# Interface mutations in a nanobody against bacterial inorganic diphosphatase

The nanobody covers a surface of bacterial inorganic diphosphatase made of a helical stretch, an adjoining strand and nearby loops, where aromatic side chains lie among charged ones. All structures here are computed, and each statement about binding is a prediction drawn from a modelled interface, not a measurement.

Target sequence: MKPDLTSFLGQTVRVIVDRPLGSVHPRHADLVYPVNYGEVPGTVSGDGQPIDAYLLGWDVPMSGAEGVATAVIVRLDDREDKLAVVPPGSHWPDEEIMKAVWFQERYFRVRLLR

Starting nanobody: QVQLVESGGGLVQPGGSLRLSCAASGFDVEDYNMYWVRQPPGKGLEWVSGIMVERGFKIYADSVEGRFTIIRDNDKKMVYLQMTSLKTEDTAVYYCAKGDGGYREDESFYEGQGTQVTVSS

Folding the sequences together gives this model.
């Protein structure tokens, strides 16, 4: 049973980036990260590691940021759900979130929770 | 057994239209993200368009948005890519894909033969 991430919705979270925008996936040389991607320190996901998060709305490579968890990306066919984290006060419709994460999430059965 | 069979490619002039078809067997297309990728001559694979399980949201690469439409027909187990205003840059082999269970890590990721689209004067 994987953790319920909906408690993060609307909360400010800190994300530490381990795949900066523009970096290349270590096993898929044709997969470039179009967004910053990392983890929320001090949390535990379904695999026992910190929860992964997309930083959406920062358009340069980052080492980390604080933002608002605006959506849970529920992977119906995986043990780990992800967070979408955005700058405070920014507006992110569902379709824009999904477009931003499609590069990686197209491989999974996903649902957004807001 | 999961199978995806692409068809509908051909030779067209710039500005022309084609509709690609993806016939699915072994699963229901409404239960998975379905998407199209393409491989232009001498280049790697690039994604083109997808349709999500989540409310059927349709997503397009910037280069095709406004020109291509992805269509899912659950009763016929078909996914289509309606292409209009074709450009020479759209020349590629097009593959249909099903999203489930994570990354495809080997070179047979796209199990169909693909369908060739050639846009040329």
């Amino acid at each position: 049973m994987k953790p319920d991430l909906t408690s993060f919705l609307g909360q400010t979270v800190r994300v530490i980036v381990d795949r900066p925008l523009g970096s290349v996936h270590p096993r898929h040389a044709d997969l470039v990260y179009p967004v910053n991607y990392g983890e929320v320190p001090g949390t535990v996901s379904g695999d026992g590691q910190p929860i992964d998060a997309y930083l959406l709305g920062w358009d340069v490579p980052m080492s980390g940021a604080e933002g608002v968890a605006t959506a849970v990306i529920v992977r119906l066919d995986d043990r780990e759900d992800k967070l979408a984290v955005v700058p405070p006060g920014s507006h992110w419709p569902d379709e824009e979130i999904m477009k931003a994460v499609w590069f990686q999430e197209r491989y999974f059965r996903v649902r957004l929770l807001r | 057994q999961v199978q995806l069979v692409e068809s509908g490619g051909g030779l067209v002039q710039p500005g022309g239209s084609l509709r690609l078809s993806c016939a699915a067997s072994g699963f229901d297309v409404e239960d998975y993200n379905m998407y199209w990728v393409r491989q232009p001559p001498g280049k790697g694979l690039e994604w083109v368009s997808g349709i999500m399980v989540e409310r059927g949201f349709k997503i397009y690469a910037d280069s095709v948005e406004g020109r291509f439409t992805i269509i899912r027909d659950n009763d016929k187990k078909m996914v289509y890519l309606q292409m209009t205003s074709l450009k020479t840059e759209d020349t590629a082999v097009y593959y249909c894909a099903k999203g489930d269970g994570g990354y495809r890590e080997d070179e047979s990721f796209y199990e169909g033969q693909g369908t060739q689209v050639t846009v040329s004067s």

Numbering is sequential along each chain, and residues belong to the nanobody unless labelled as target residues. Each design is compared with the parent sequence, meaning the best design up to that point.

## 1. D100N

D100, in the third binding loop, forms a backbone-to-backbone hydrogen bond with target Y107. The mutation is expected to hurt and is not kept. No reliable binding pose emerges, and the original contact does not explain why, since asparagine has the same backbone groups.

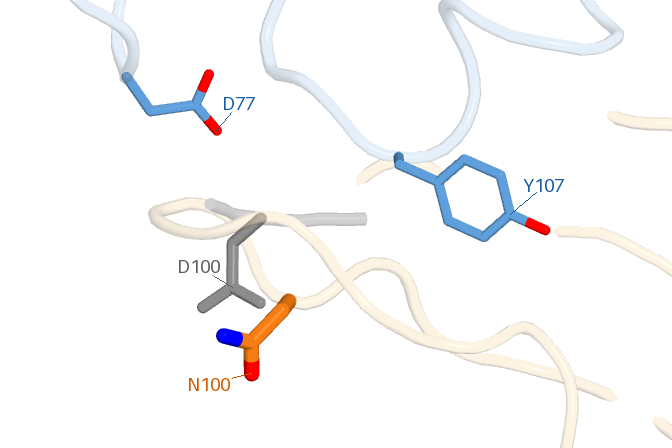
D100N beside target D77 and Y107, with the old side chain gray, the new one orange and target residues blue. These views use one predicted model apiece and draw its polar contacts as dashes; the description keeps to bonds found in a majority of the models.

## 2. E54M/F57H

E54 grazes the target strand at V110, R111 and L112, while F57 rests against target helix residues D94 and E95. This design scores below the parent sequence. Its placement is uncertain, and either the lost carboxylate or the smaller, more polar ring could be responsible.

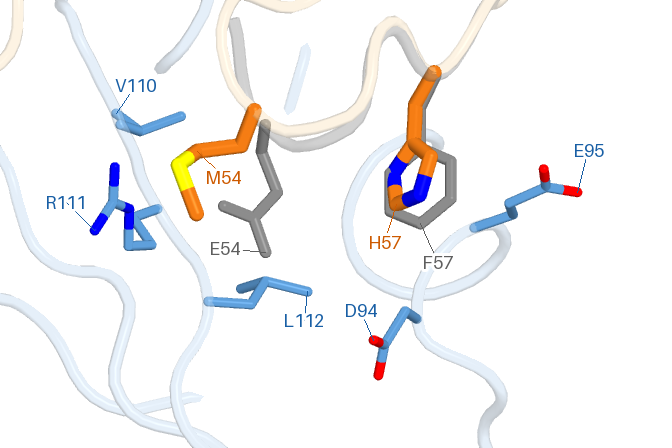
E54M/F57H laid onto the parent pose, near target D94, E95 and V110 to L112.

## 3. N33F/M52F

N33 touches target W102 and hydrogen bonds to the backbone of target F108, and M52 lies against target M98 and W102. Predicted affinity is lower with the two phenylalanines. The model settles on no clear pose. Added rings may crowd the tryptophan, although neither mutation is tested alone.

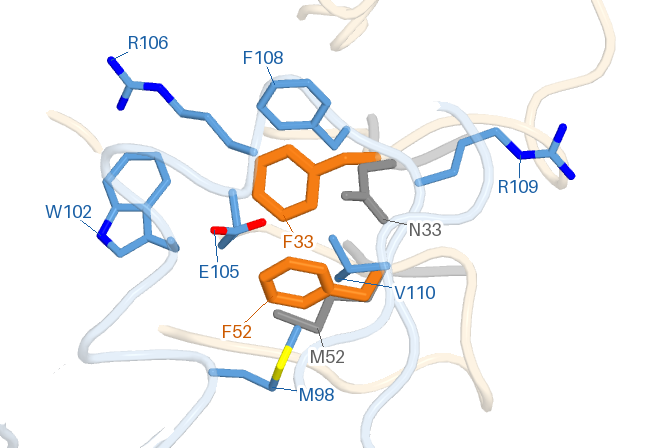
N33F/M52F with target residues including M98, W102 and F108.

## 4. Y35L/F57R

Y35 contacts target W102 and R106, and F57 covers target D94 and E95. The pair is predicted to be damaging. No dependable structure results, but removing two aromatic faces may cost more packing than arginine can repay near the acidic residues.

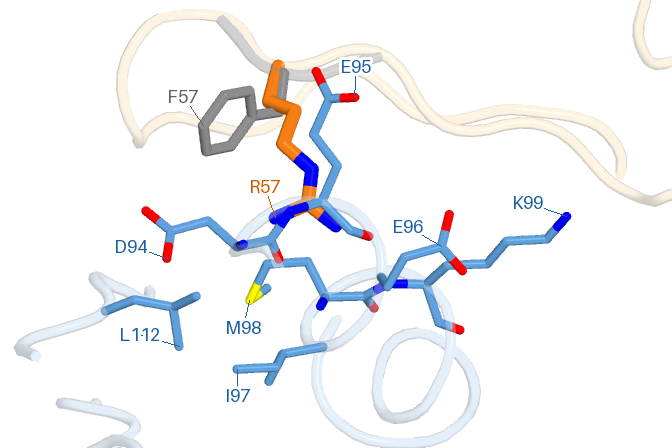
F57R laid onto the parent pose, near target D94 to K99 and L112.

## 5. G99D/G101L

G99 lies at the edge of target R106 to R109, and the G101 backbone hydrogen bonds to target D77. The design scores below the parent sequence, with its pose unresolved. Side chains at these glycines might restrict the loop, though their separate effects are unknown.

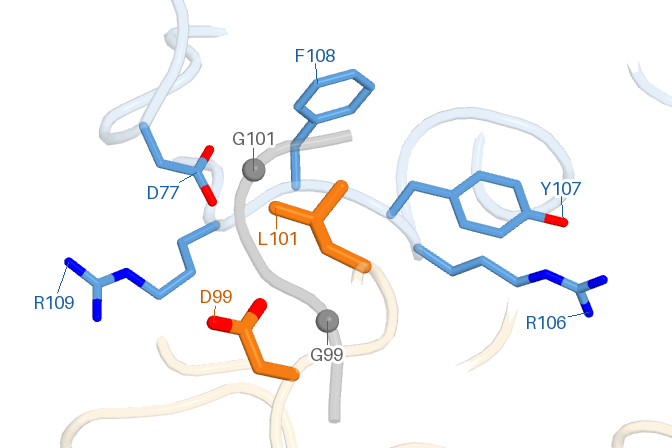
G99D/G101L with target D77 and R106 to R109.

## 6. D31W/E54D

D31 makes a backbone hydrogen bond to target R109, and E54 lightly touches target V110 to L112. Together the mutations are expected to hurt, so the starting nanobody remains the parent sequence. The new contacts are uncertain; a bulky indole or a shorter acid may fit this strand poorly.

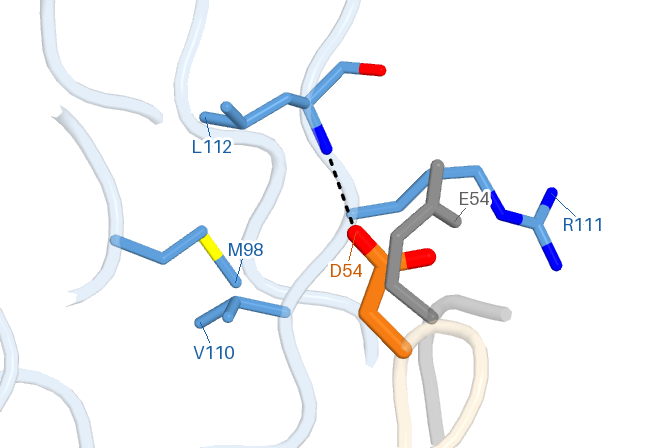
E54D with target M98, V110, R111 and L112.

## 7. N33Q/M34I/M52V/Y103L

N33 and M52 contact target W102, which M34 only brushes. N33 also bonds to the target F108 backbone, and M52 meets target M98. Y103 lies against target H28, L31, Q104 and Y107, with a hydrogen bond to that glutamine. Predicted affinity is higher, and this design becomes the parent sequence.

Q33 keeps target W102 but loses the backbone bond, I34 and V52 keep their predecessors' partners, and L103 retains only target H28 and Y107. Elsewhere, the Y60 backbone gains a hydrogen bond to target K99. These contacts do not readily explain the gain, and no single mutation can be credited.

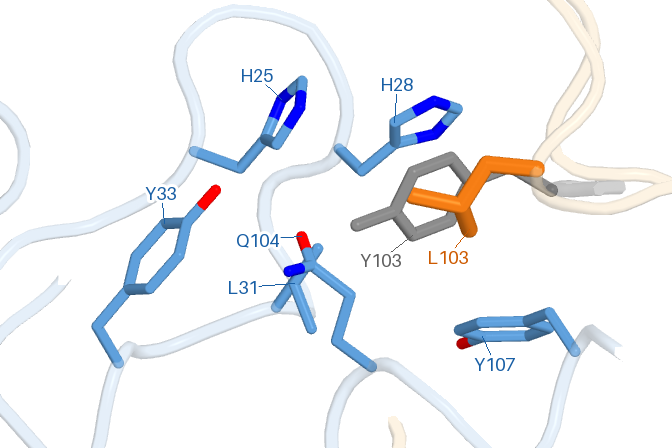
Y103L with target residues including H28, L31, Q104 and Y107.

## 8. R55Y/F57K

R55 forms a salt bridge with target D94, next to where F57 meets target D94 and E95. The design scores far below the parent sequence and cannot be placed reliably. A lysine at 57 probably cannot make up for removing both the arginine and the phenyl ring.

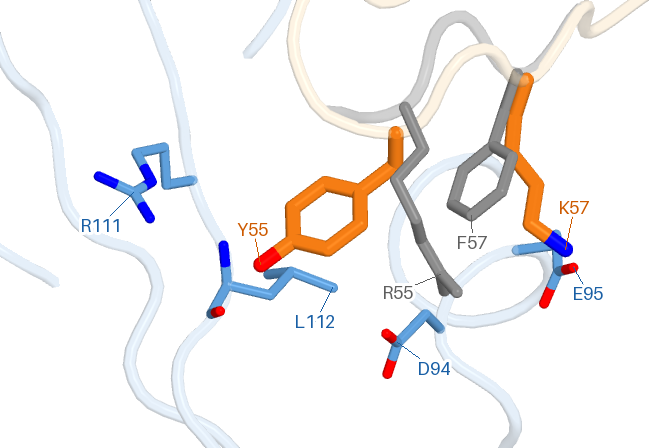
R55Y/F57K laid onto the parent pose, near target D94, E95, R111 and L112.

## 9. I59E

I59 sits against target K99 and W102. Glutamate here is predicted to be severely damaging, and no credible pose remains. Despite the lysine's positive charge, the site probably needs a nonpolar partner for the indole and for the lysine's hydrocarbon stem.

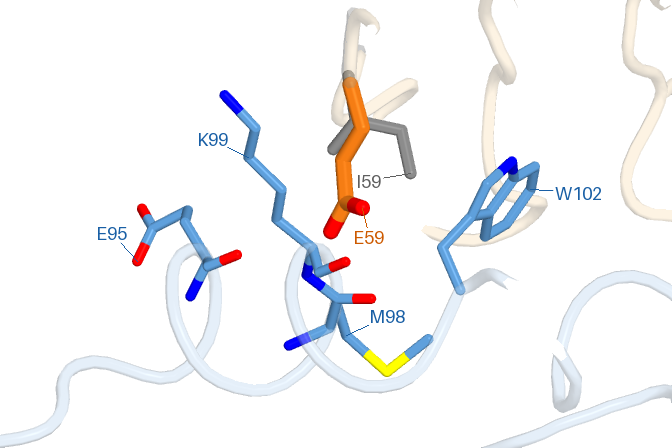
I59E laid onto the parent pose, near target E95, M98, K99 and W102.

## 10. D100F

D100 bonds to the target Y107 backbone while lying near the like charge of target D77. Predicted affinity is much lower with phenylalanine, and the pose is undefined. As with D100N, removing the apparent repulsion brings no benefit. The aspartate may instead support the loop's shape.

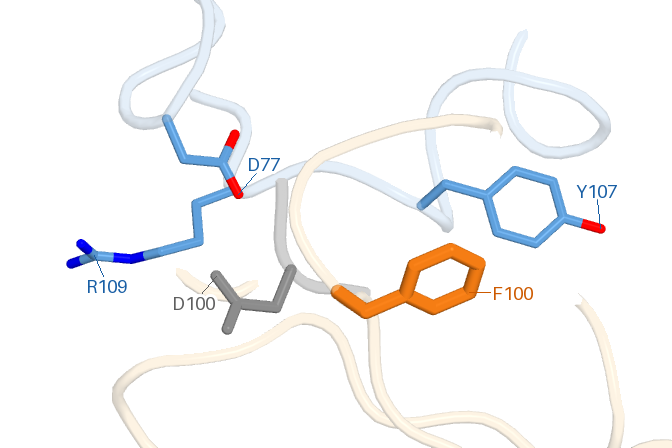
D100F with target D77, Y107 and R109.

## 11. G50I/R55N/E107D/Y110E

G50 just reaches target W102, R55 pairs with target D94, and E107 and Y110 have no consistent target contact. The combination is expected to hurt greatly. Without a trustworthy pose, crowding at 50 and loss of the salt bridge are plausible causes that cannot be separated from the other changes.

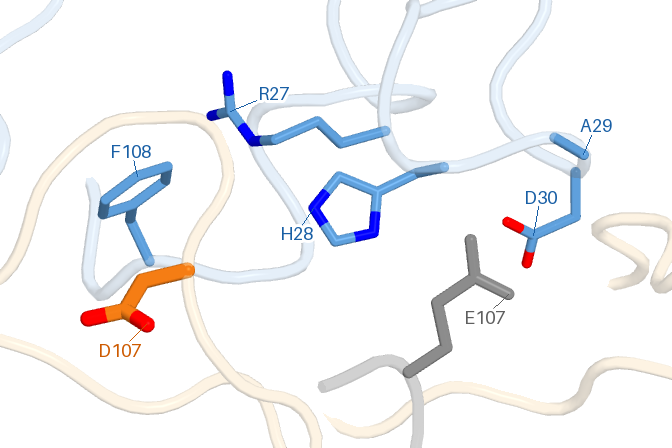
E107D laid onto the parent pose, with target R27 to D30 and F108.

## 12. F57Y

F57 presents its ring to target D94 and E95. Tyrosine is predicted to be tolerated, scoring about level with the parent sequence, and is not carried forward. Y57 preserves the packing and adds a hydrogen bond to target D94, which may only repay the cost of displacing water.

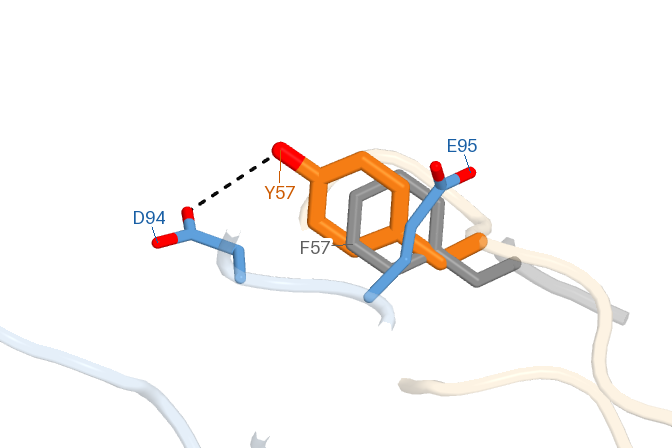
F57Y with target D94 and E95.

## 13. Y35V/E54W/I59Y/L103Y

Y35 contacts target W102 and R106, E54 lies near the like-charged target D94, I59 meets target K99 and W102, and L103 touches target H28 and Y107. This design scores far below the parent sequence. Its geometry is unresolved, but reshaping two neighbours of target W102 at once could disrupt packing on the helix.

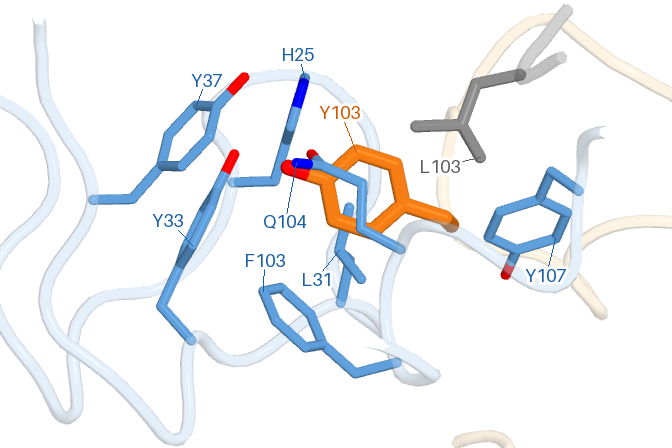
L103Y laid onto the parent pose, with target residues including L31, Q104 and Y107.

## 14. Y35V/D100M/G101Y/G102W

Y35 rests on target W102 and R106. The D100 and G102 backbones bond to target Y107, and that of G101 to target D77. The set is predicted to be highly damaging and yields no convincing pose. Likely contributors include the lost ring at 35 and a distorted loop backbone.

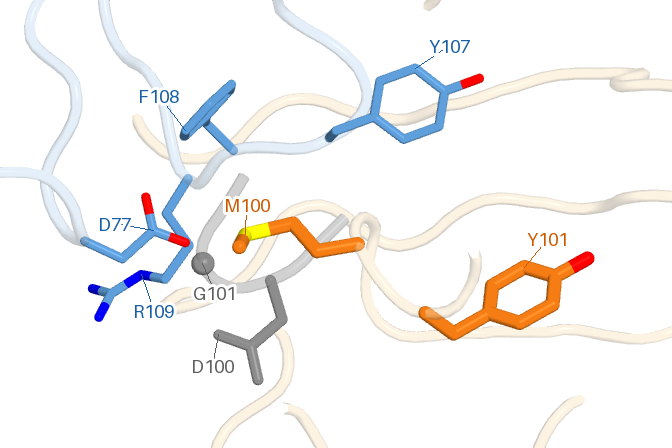
D100M/G101Y with target D77, Y107, F108 and R109.

## 15. G101W

G101 offers target D77 a backbone hydrogen bond. Predicted affinity is essentially unchanged with tryptophan, and the parent sequence stays as it is.

W101 lies against target H28, Y107 and F108 and takes over the bond from G102 to the target Y107 backbone. L103 loses target H28 and Y107, R104 gains target H28 and a salt bridge with target D30, and Q33 reaches target R106. The loop appears to accommodate bulk by exchanging contacts of similar value.

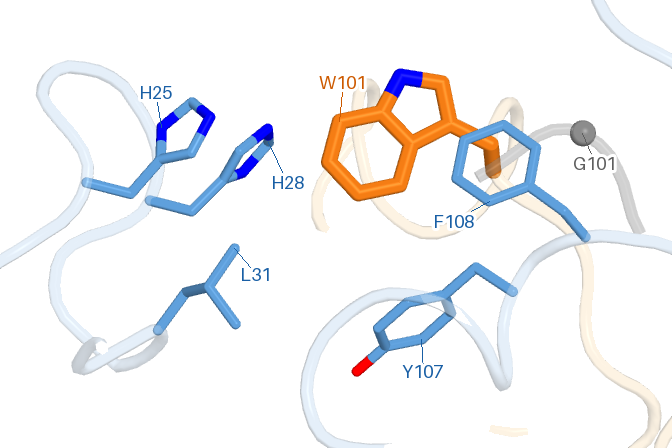
G101W with target residues including H28, Y107 and F108, the old binder laid onto the new pose.

## 16. V52M

V52 contacts target M98 and W102. Methionine is expected to help greatly, and the design becomes the parent sequence.

M52, as found in the starting nanobody, now spans target M98, K99 and W102. Q33 gains target R106, while E54 meets target M98 and hydrogen bonds to the target L112 backbone. Target K99 loses its hydrogen bond with Y60 and its salt bridges with D62 and E65. A long, flexible side chain probably fills this site better than branched valine, which suggests that design 7 advances despite M52V.

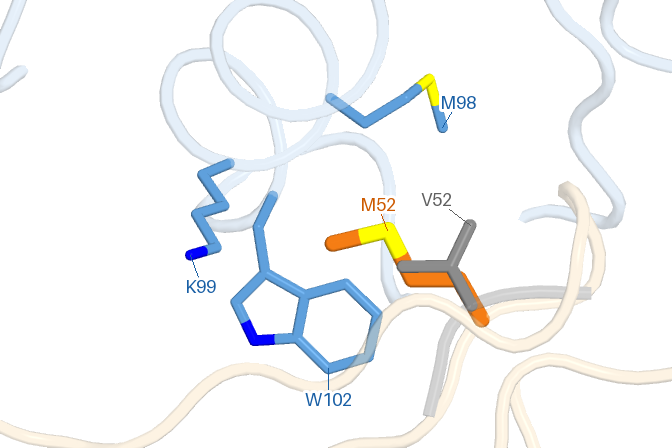
V52M with target M98, K99 and W102.

## 17. G101Q/L103Y

G101 bonds through its backbone to target D77, and L103 now touches target H28, L31 and Y107. The design scores above the parent sequence and replaces it.

Q101 keeps the backbone bond and adds packing against target D77, whereas Y103 only skims target Y107. R104 now rests on target Y107. Nanobody E105 trades its salt bridge with target R27 for one with target R106 and hydrogen bonds to target Y107. The gain may come from this loop rearrangement, which cannot be assigned to either mutation alone.

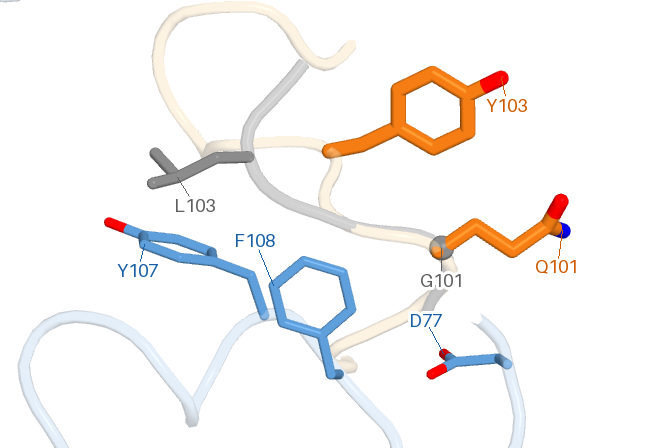
G101Q/L103Y with target D77, Y107 and F108, the old binder laid onto the new pose.

## Final design and target preferences

Design 17 is the best overall. It differs from the start by N33Q/M34I/G101Q, scores far above it and has a confidently modelled interface.

Final sequence: QVQLVESGGGLVQPGGSLRLSCAASGFDVEDYQIYWVRQPPGKGLEWVSGIMVERGFKIYADSVEGRFTIIRDNDKKMVYLQMTSLKTEDTAVYYCAKGDQGYREDESFYEGQGTQVTVSS

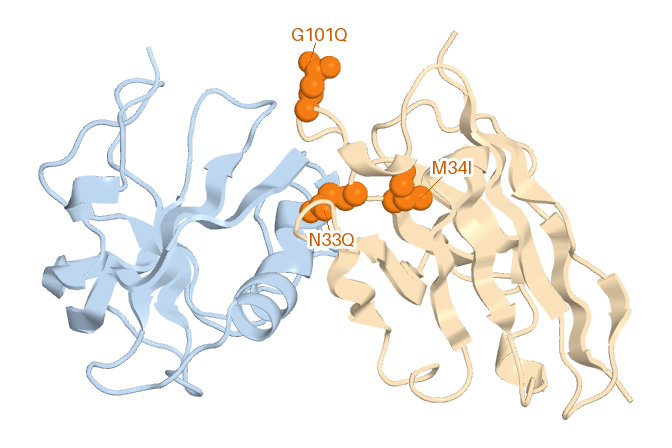
The final complex, with the target pale blue, the binder pale orange and side chains that differ from the start as orange spheres.

The predictions favor close packing around target W102, supplied by Q33, aromatic Y35 and W47, and nonpolar M52 and I59. Single mutations support methionine over valine at 52 and isoleucine over glutamate at 59. Near target D94 and E95, the favored arrangement pairs a positive R55 with phenylalanine or tyrosine at 57. Along the strand, D31 and Y32 meet target R109, V53 meets target R111, and E54 bonds to the target L112 backbone.

In the third loop, the predictions favor keeping D100 and G102, whose backbones bond to target Y107, while position 101 accepts glutamine or even tryptophan. They argue most directly against replacing D100, placing an acid at 59 or shortening M52. Smaller aliphatic residues at 35 and loss of R55 also appear unfavorable, although that evidence comes only from combined mutations.